# Side-chain replacements in a nanobody against a Kordia LytTR-type protein

The target was the HTH LytTR-type domain-containing protein from Kordia.

Target sequence: MKIKRETKSYRQGVLNSDKHIRLGAKHKGAYILKENINYIEANECYTWFHLINGKRFLSCKPIGYYEDELSGNGFLRIHRSYLINLSNLKLYERKYRLVHLKGEITLPVSYRKNNTFSKYLQSA

Starting nanobody (VHH), numbered sequentially along the chain: QVQLQESGGGLEQPGGSLRLSCATSGVSGTIFQIGWYRQAPGKQRELVATFIGIFGIKYADFVEGRFTISRDNAKNTVYLQMNGLRPEDTAVYYCHALALGSESGRVSEYWGQGTQVTVSS

This is the structural model for those sequences.
Amino acid sequence: MKIKRETKSYRQGVLNSDKHIRLGAKHKGAYILKENINYIEANECYTWFHLINGKRFLSCKPIGYYEDELSGNGFLRIHRSYLINLSNLKLYERKYRLVHLKGEITLPVSYRKNNTFSKYLQSA
Amino acid sequence: QVQLQESGGGLEQPGGSLRLSCATSGVSGTIFQIGWYRQAPGKQRELVATFIGIFGIKYADFVEGRFTISRDNAKNTVYLQMNGLRPEDTAVYYCHALALGSESGRVSEYWGQGTQVTVSS
Repeated sequence: MKIKRETKSYRQGVLNSDKHIRLGAKHKGAYILKENINYIEANECYTWFHLINGKRFLSCKPIGYYEDELSGNGFLRIHRSYLINLSNLKLYERKYRLVHLKGEITLPVSYRKNNTFSKYLQSA
Repeated sequence: QVQLQESGGGLEQPGGSLRLSCATSGVSGTIFQIGWYRQAPGKQRELVATFIGIFGIKYADFVEGRFTISRDNAKNTVYLQMNGLRPEDTAVYYCHALALGSESGRVSEYWGQGTQVTVSS
């Protein structure tokens, strides 16, 4: 017996899963391109996705869930509250534990994470 | 300063393959992002594929699994394997890198001079 999956997204859906992140409830979620995300911010039990264009989207899942999901896409946890898209980094002030991203965004790197973050940037 | 030298472009038939190379030299910091952009005549430069950090890789949607980025750290070279070429892939392909200044902490951006890829029947 053959089981056929008819997905509109066979051309897009597999690539969309690799390039997109789904936010929100299972049947009402939005899809956002990972490349458009500037940084991700924990807000108690919710998570804000801040896009490069200044728009933001809220998710009911904690930031740690997205840290795991995005770990292979150049997103790094720099603070208990912040996960950043490394491709948007403009300046890293290691001494002051600050990162500057596109859109004039400045975020702290936690003391605990500062050495790990610095070592990650040393890869070629 | 970082210098980027592309090679491997040329003329190919639809469905054909090319392998682009980007050799890096002249280090004054740490490269943490390196990859490929392309620019067709009259269009804006667009991302094709790039490494980000230790293990991150991004591909543009139009790649559709046809291109693969790889690297040889011993040779300081990044490659773009381009399979299933189509006429719309015709463009100048640029190597692109972001490097972090070890003392300044500033991110500097570097571009190669580009290599032409032409796909025609």

All structures and effects on binding were computed rather than measured.

Trial 1. G105A added a methyl group to the binder's Gly105, a CDR3 residue whose backbone hydrogen-bonded to that of Tyr92 in a target strand. What it did, basically, was reduce predicted binding sharply. No reliable model of the complex emerged, and the starting design remained the running best. The strand pairing may require the close approach or backbone angles that glycine allows.

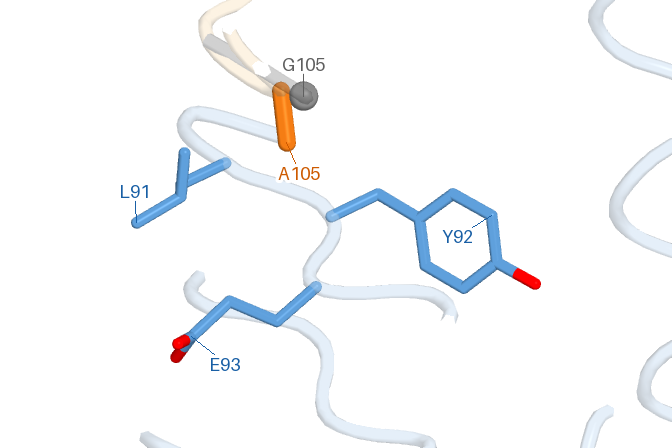
G105A is shown near target Leu91, Tyr92 and Glu93, with the old residue gray, the new one orange and the target's residues blue. Dashes in these pictures mark polar contacts in a single prediction; some don't hold up in repeat predictions, and the text doesn't count them.

Trial 2. F55D put an acidic residue in place of CDR2 Phe55, which lay against target Gly72 and Tyr120. Its predicted effect on binding was to strengthen it, and the variant became the running best. Asp55 gave up the packing and formed a hydrogen bond to Tyr120, suggesting that a small polar group suited this spot better than a hydrophobic ring.

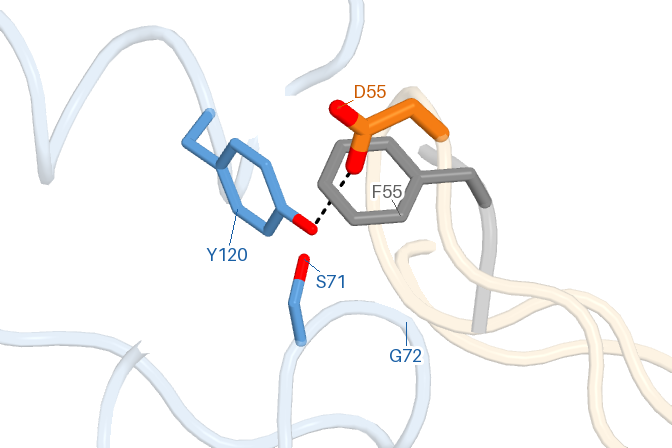
F55D is shown with target Ser71, Gly72 and Tyr120.

Trial 3. I54F enlarged CDR2 Ile54, which rested on target Tyr120. The variant kept about the same predicted affinity and was not carried forward. Phe54 still touched Tyr120, but the binder shifted: its Thr30 gained packing and a hydrogen bond with target Leu121, while its Lys58 stopped packing against target Asn73. These changes may have offset each other.

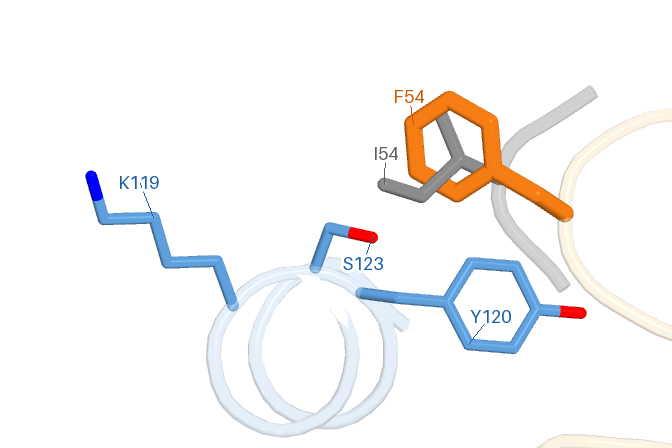
I54F is shown with target Lys119, Tyr120 and Ser123.

Trial 4. G105R placed a long, positively charged side chain on the CDR3 glycine that paired with the backbone of target Tyr92. In essence, it greatly reduced predicted binding and was discarded. The binder could not be placed on the target with confidence. Since alanine had fared similarly, the likely cause was the loss of glycine itself, rather than a particular size or charge.

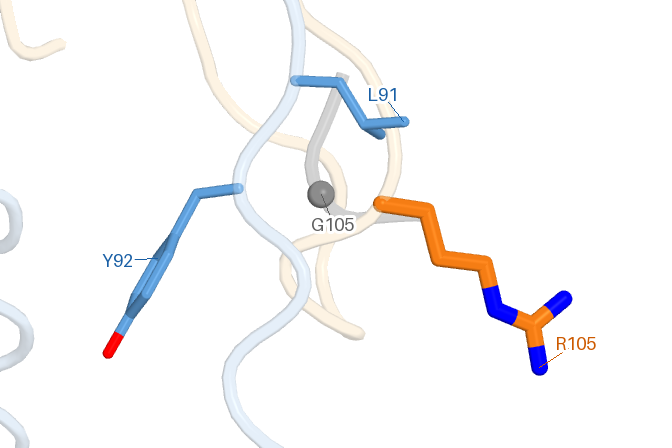
G105R is shown with target Leu91 and Tyr92.

Trial 5. Q33I exchanged CDR1 Gln33, which hydrogen-bonded to target Ser87, for a branched hydrophobic residue. What this did to modelled binding was strengthen it, and the replacement joined F55D in the running best. Ile33 packed against Leu86 and Ser87 in a helical segment of the target. Covering the nonpolar leucine was probably worth more than a hydrogen bond that water could also supply.

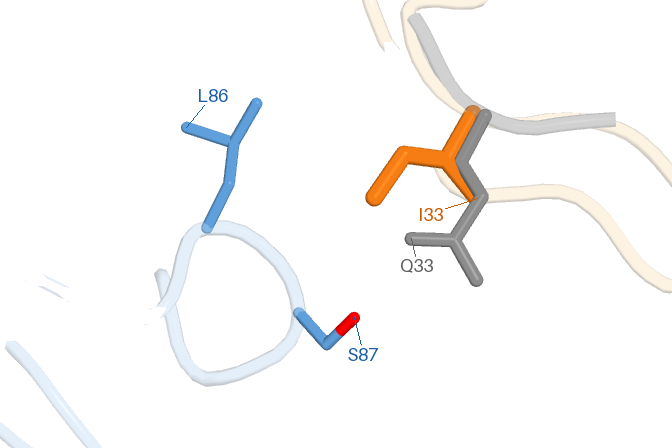
Q33I is shown with target Leu86 and Ser87.

Trial 6. I52Y+S104T changed two binder loops. In CDR2, Ile52 touched target Gly74 and hydrogen-bonded through its backbone to Tyr120; in CDR3, Ser104 only grazed target Leu91. The variant gained predicted affinity, and both replacements were carried forward. Tyr52 kept the backbone bond and spread across the target loop of Gly72, Asn73 and Gly74. The binder's Asp55 gained packing on Gly72 and hydrogen bonds to the backbone of Gly72 and Asn73, while Thr104 remained marginal. Glycines leave their backbone accessible to a flat ring, making tyrosine the more plausible contributor, but neither replacement was tried alone.

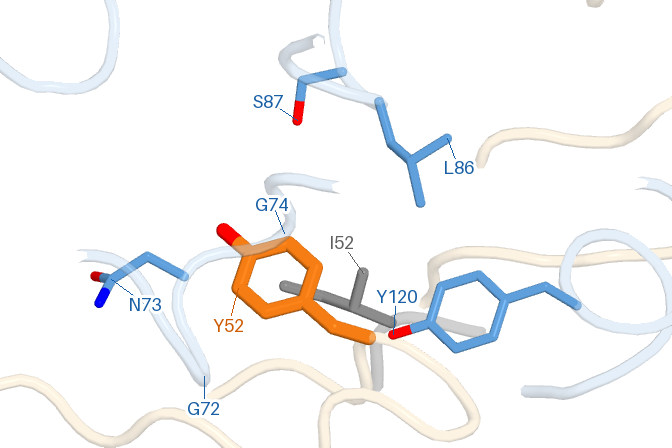
I52Y is shown with target Gly72, Asn73, Gly74, Leu86, Ser87 and Tyr120.

Trial 7. K58G+R106M removed two positive charges. CDR2 Lys58 lay against target Asp18, hydrogen-bonded to its backbone and to Asn73, and sat near the like-charged target Lys34; CDR3 Arg106 rested on target Leu91. The pair reduced predicted binding and was not kept. Gly58 only brushed target Gly72, whereas Met106 preserved the Leu91 contact. Elsewhere in the binder, Phe32 gained contact with target Leu89, and Asp55 lost its hold on Gly72 and Asn73. Losing the lysine's interactions probably outweighed any relief of repulsion, although the two replacements were not separated.

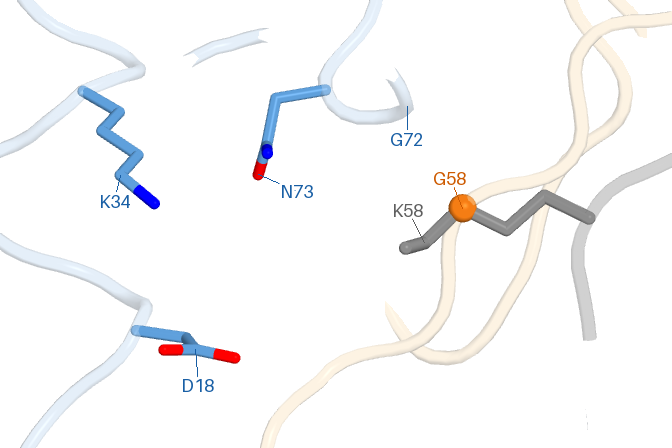
K58G is shown with target Asp18, Lys34, Gly72 and Asn73.

Trial 8. Y52W enlarged the CDR2 ring that covered target Gly72, Asn73 and Gly74. Its computed effect was to weaken binding, so Tyr52 stayed. Trp52 packed against Gly72, Gly74 and Tyr120 but no longer Asn73, and the binder's Asp55 lost its bonds to Gly72 and Asn73. New contacts from binder Phe32 to target Leu86, and from binder Gly53 and Ile54 to target Ser123, apparently did not compensate. The bulkier indole may have fitted the loop less well.

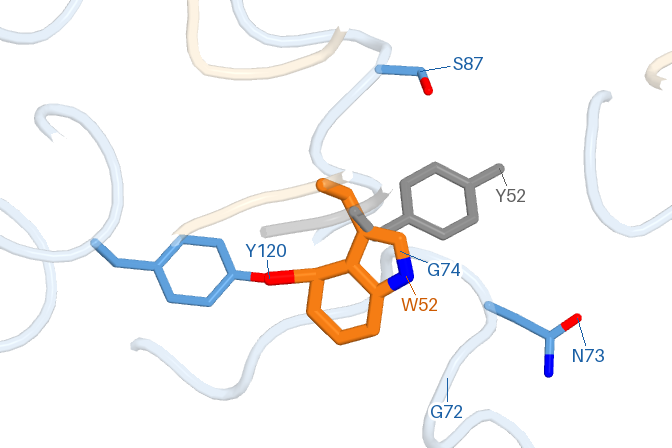
Y52W is shown with target Gly72, Asn73, Gly74, Ser87 and Tyr120.

Trial 9. I54A trimmed the CDR2 side chain that leaned on target Tyr120. The variant roughly kept its predicted affinity, and the running best was unchanged. Ala54 lost that packing, but its backbone hydrogen-bonded to target Ser123. Either the new bond compensated or the isoleucine had contributed little.

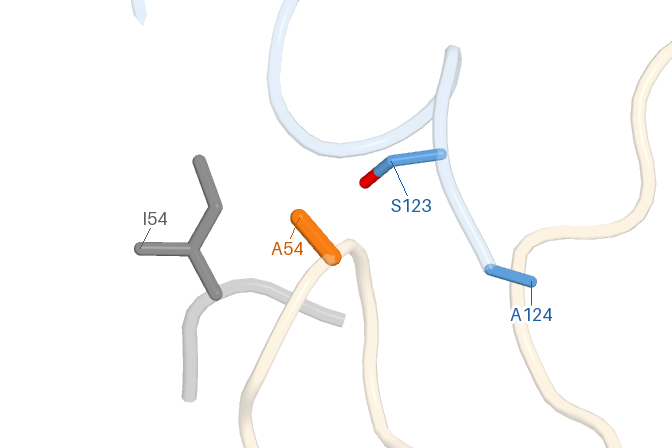
I54A is shown with target Ser123 and Ala124, the old binder laid onto the new pose.

Trial 10. I54P replaced the same isoleucine beside target Tyr120 with proline, which restricts the backbone. It basically left predicted binding as it was and was not adopted. Pro54 touched target Tyr120 and Ser123, while the binder's Asp55 lost its contacts with Gly72 and Asn73. That loss was tolerated here, so it probably did not by itself explain trials 7 and 8.

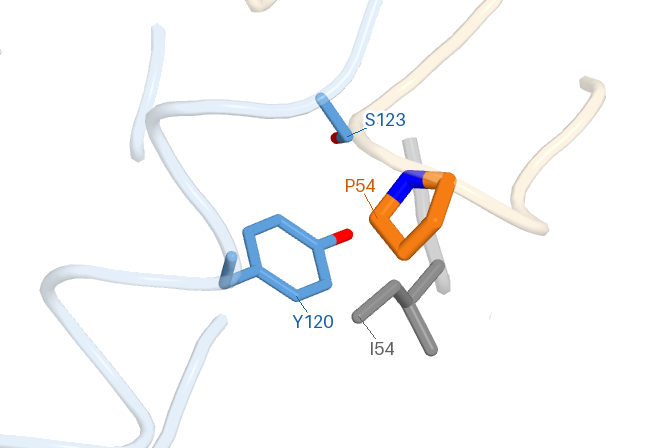
I54P is shown with target Tyr120 and Ser123.

Trial 11. I54E introduced a negative charge where binder Ile54 met target Tyr120. What it did to modelled binding was leave it about level, and isoleucine was retained. Glu54 lay against target Ser123 and bonded to it through its own backbone, and Asp55 again lost those loop contacts. Tolerance of aromatic, small, cyclic and charged residues suggested that the interface depended little on side chain 54.

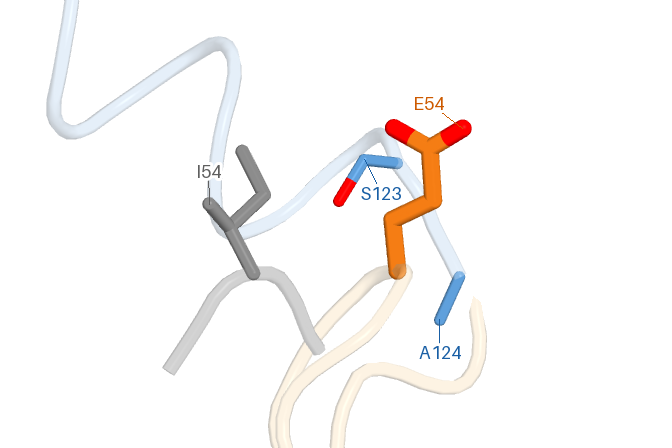
I54E is shown with target Ser123 and Ala124, the old binder superposed on the new pose.

Trial 12. R106Y substituted an aromatic ring for CDR3 Arg106, which packed against target Leu91. The variant held approximately the same computed affinity and was set aside. Tyr106 made the same contact. The leucine seemed to need only some nonpolar surface, which either the ring or the carbon chain of arginine could offer.

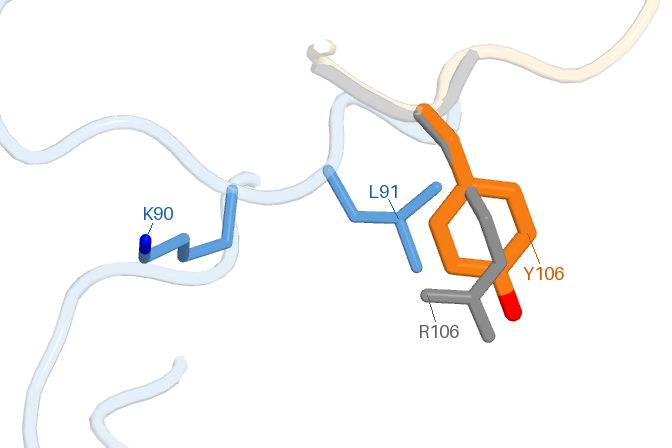
R106Y is shown with target Lys90 and Leu91.

Trial 13. L100E put a carboxylate at CDR3 Leu100, which touched Leu121 in a target helix. What it did was cut predicted binding severely, and leucine was kept. The model gave no dependable placement from which to read new contacts. Burying a charge against a hydrophobic side chain strips away water without supplying a polar partner, and this was the likely cost.

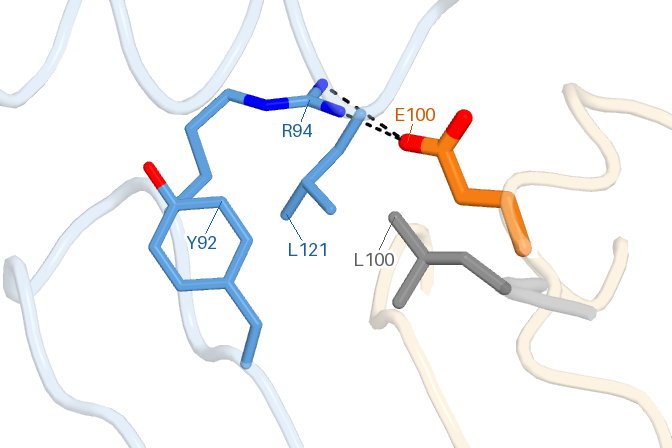
L100E is shown with target Tyr92, Arg94 and Leu121.

Trial 14. L98F enlarged CDR3 Leu98, which sat against target Ser87. Its expected effect was to leave binding much as it was, and the running best stood. Phe98 also sat against Ser87, while binder Arg106 lost contact with target Leu91. The ring reached no additional partner, which may be why its size brought no benefit.

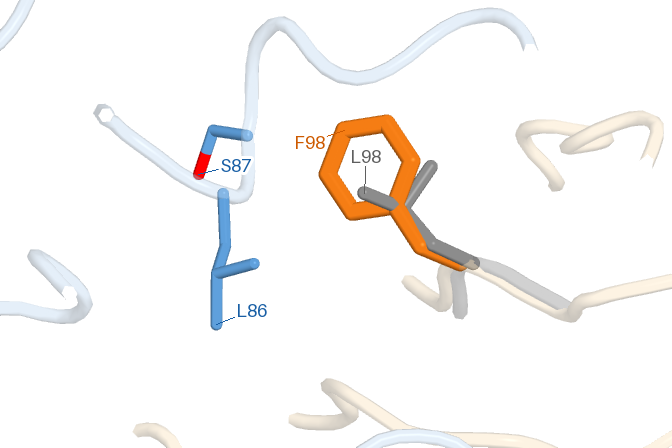
L98F is shown with target Leu86 and Ser87.

Trial 15. F51Y added a hydroxyl to CDR2 Phe51, which had no consistent contact with the target. The variant kept a similar predicted affinity and was not taken further. Tyr51 likewise found no lasting partner, as expected of a position outside the contact surface.

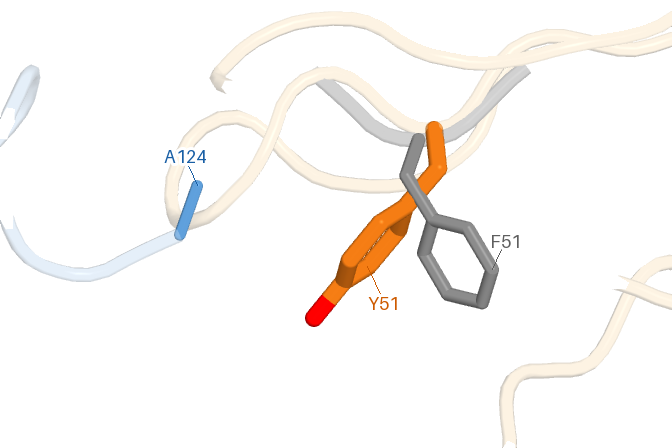
F51Y is shown with target Ala124.

Trial 16. F32Y added a hydroxyl to CDR1 Phe32, which rested on target Leu121. This essentially left predicted binding unchanged, and Phe32 stayed. Tyr32 preserved the packing and hydrogen-bonded to the backbone of target Leu86. The bond may only have repaid the cost of taking the hydroxyl out of water.

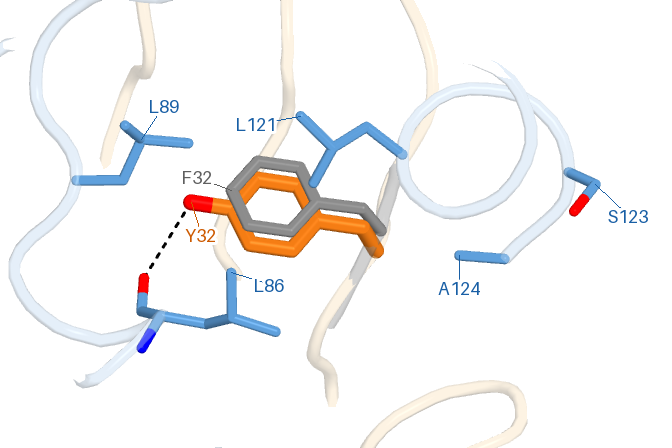
F32Y is shown with target Leu86, Leu89, Leu121, Ser123 and Ala124.

Trial 17. F32V exchanged that CDR1 ring on target Leu121 for a small branched side chain. What this did to predicted binding was weaken it, and it was not kept. Val32 still touched Leu121 and also met target Ala124. Binder Ile33 picked up packing on target Ser87, while Arg106 lost its Leu91 contact. These contacts did not clearly explain the decline, though valine may have filled the space less completely than either ring.

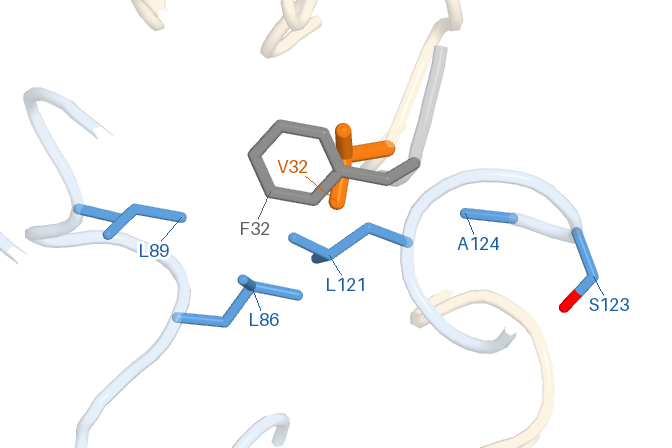
F32V is shown with target Leu86, Leu89, Leu121, Ser123 and Ala124.

The best design overall carried Q33I+I52Y+F55D+S104T. It had a confidently modelled interface and was predicted to bind far better than the starting nanobody.

Final sequence: QVQLQESGGGLEQPGGSLRLSCATSGVSGTIFIIGWYRQAPGKQRELVATFYGIDGIKYADFVEGRFTISRDNAKNTVYLQMNGLRPEDTAVYYCHALALGSETGRVSEYWGQGTQVTVSS

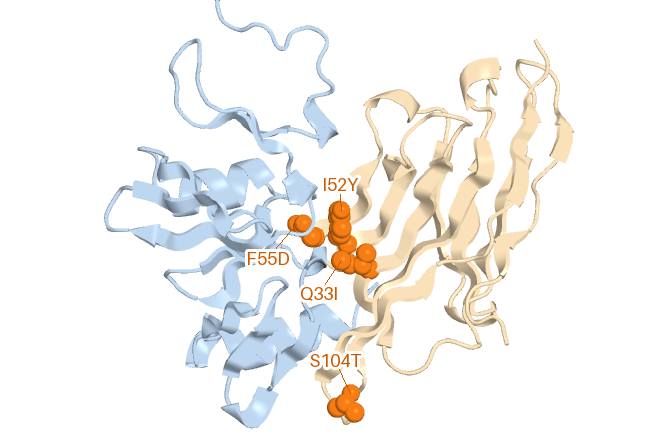
The whole final complex is shown with the target pale blue, the binder pale orange and the side chains that differ from the start as orange spheres.

The predictions favored a binder that paired CDR3 with the target strand, through backbone bonds from Gly105 to target Tyr92 and from Val107 to target Lys90. They also favored hydrophobic cover for two target leucines: Leu100 and an aromatic residue at position 32 against Leu121, and Ile33 against Leu86.

On the target loop from Gly72 to Gly74, the preferred CDR2 combination was Tyr52 for packing, Asp55 for hydrogen bonding, and Lys58 bridging target Asn73 and Asp18, although the evidence for lysine came from a paired replacement. In the final model, framework Glu46 also formed a salt bridge with target Lys19, and framework Asp61 contacted target Asn16 and Asp18, but neither was varied.

Binder positions 51, 54, 98 and 106 accepted the single replacements tried without predicted gain. The predictions argued most strongly against a side chain at position 105 or an acidic residue at 100, and less strongly against valine at 32 or tryptophan at 52.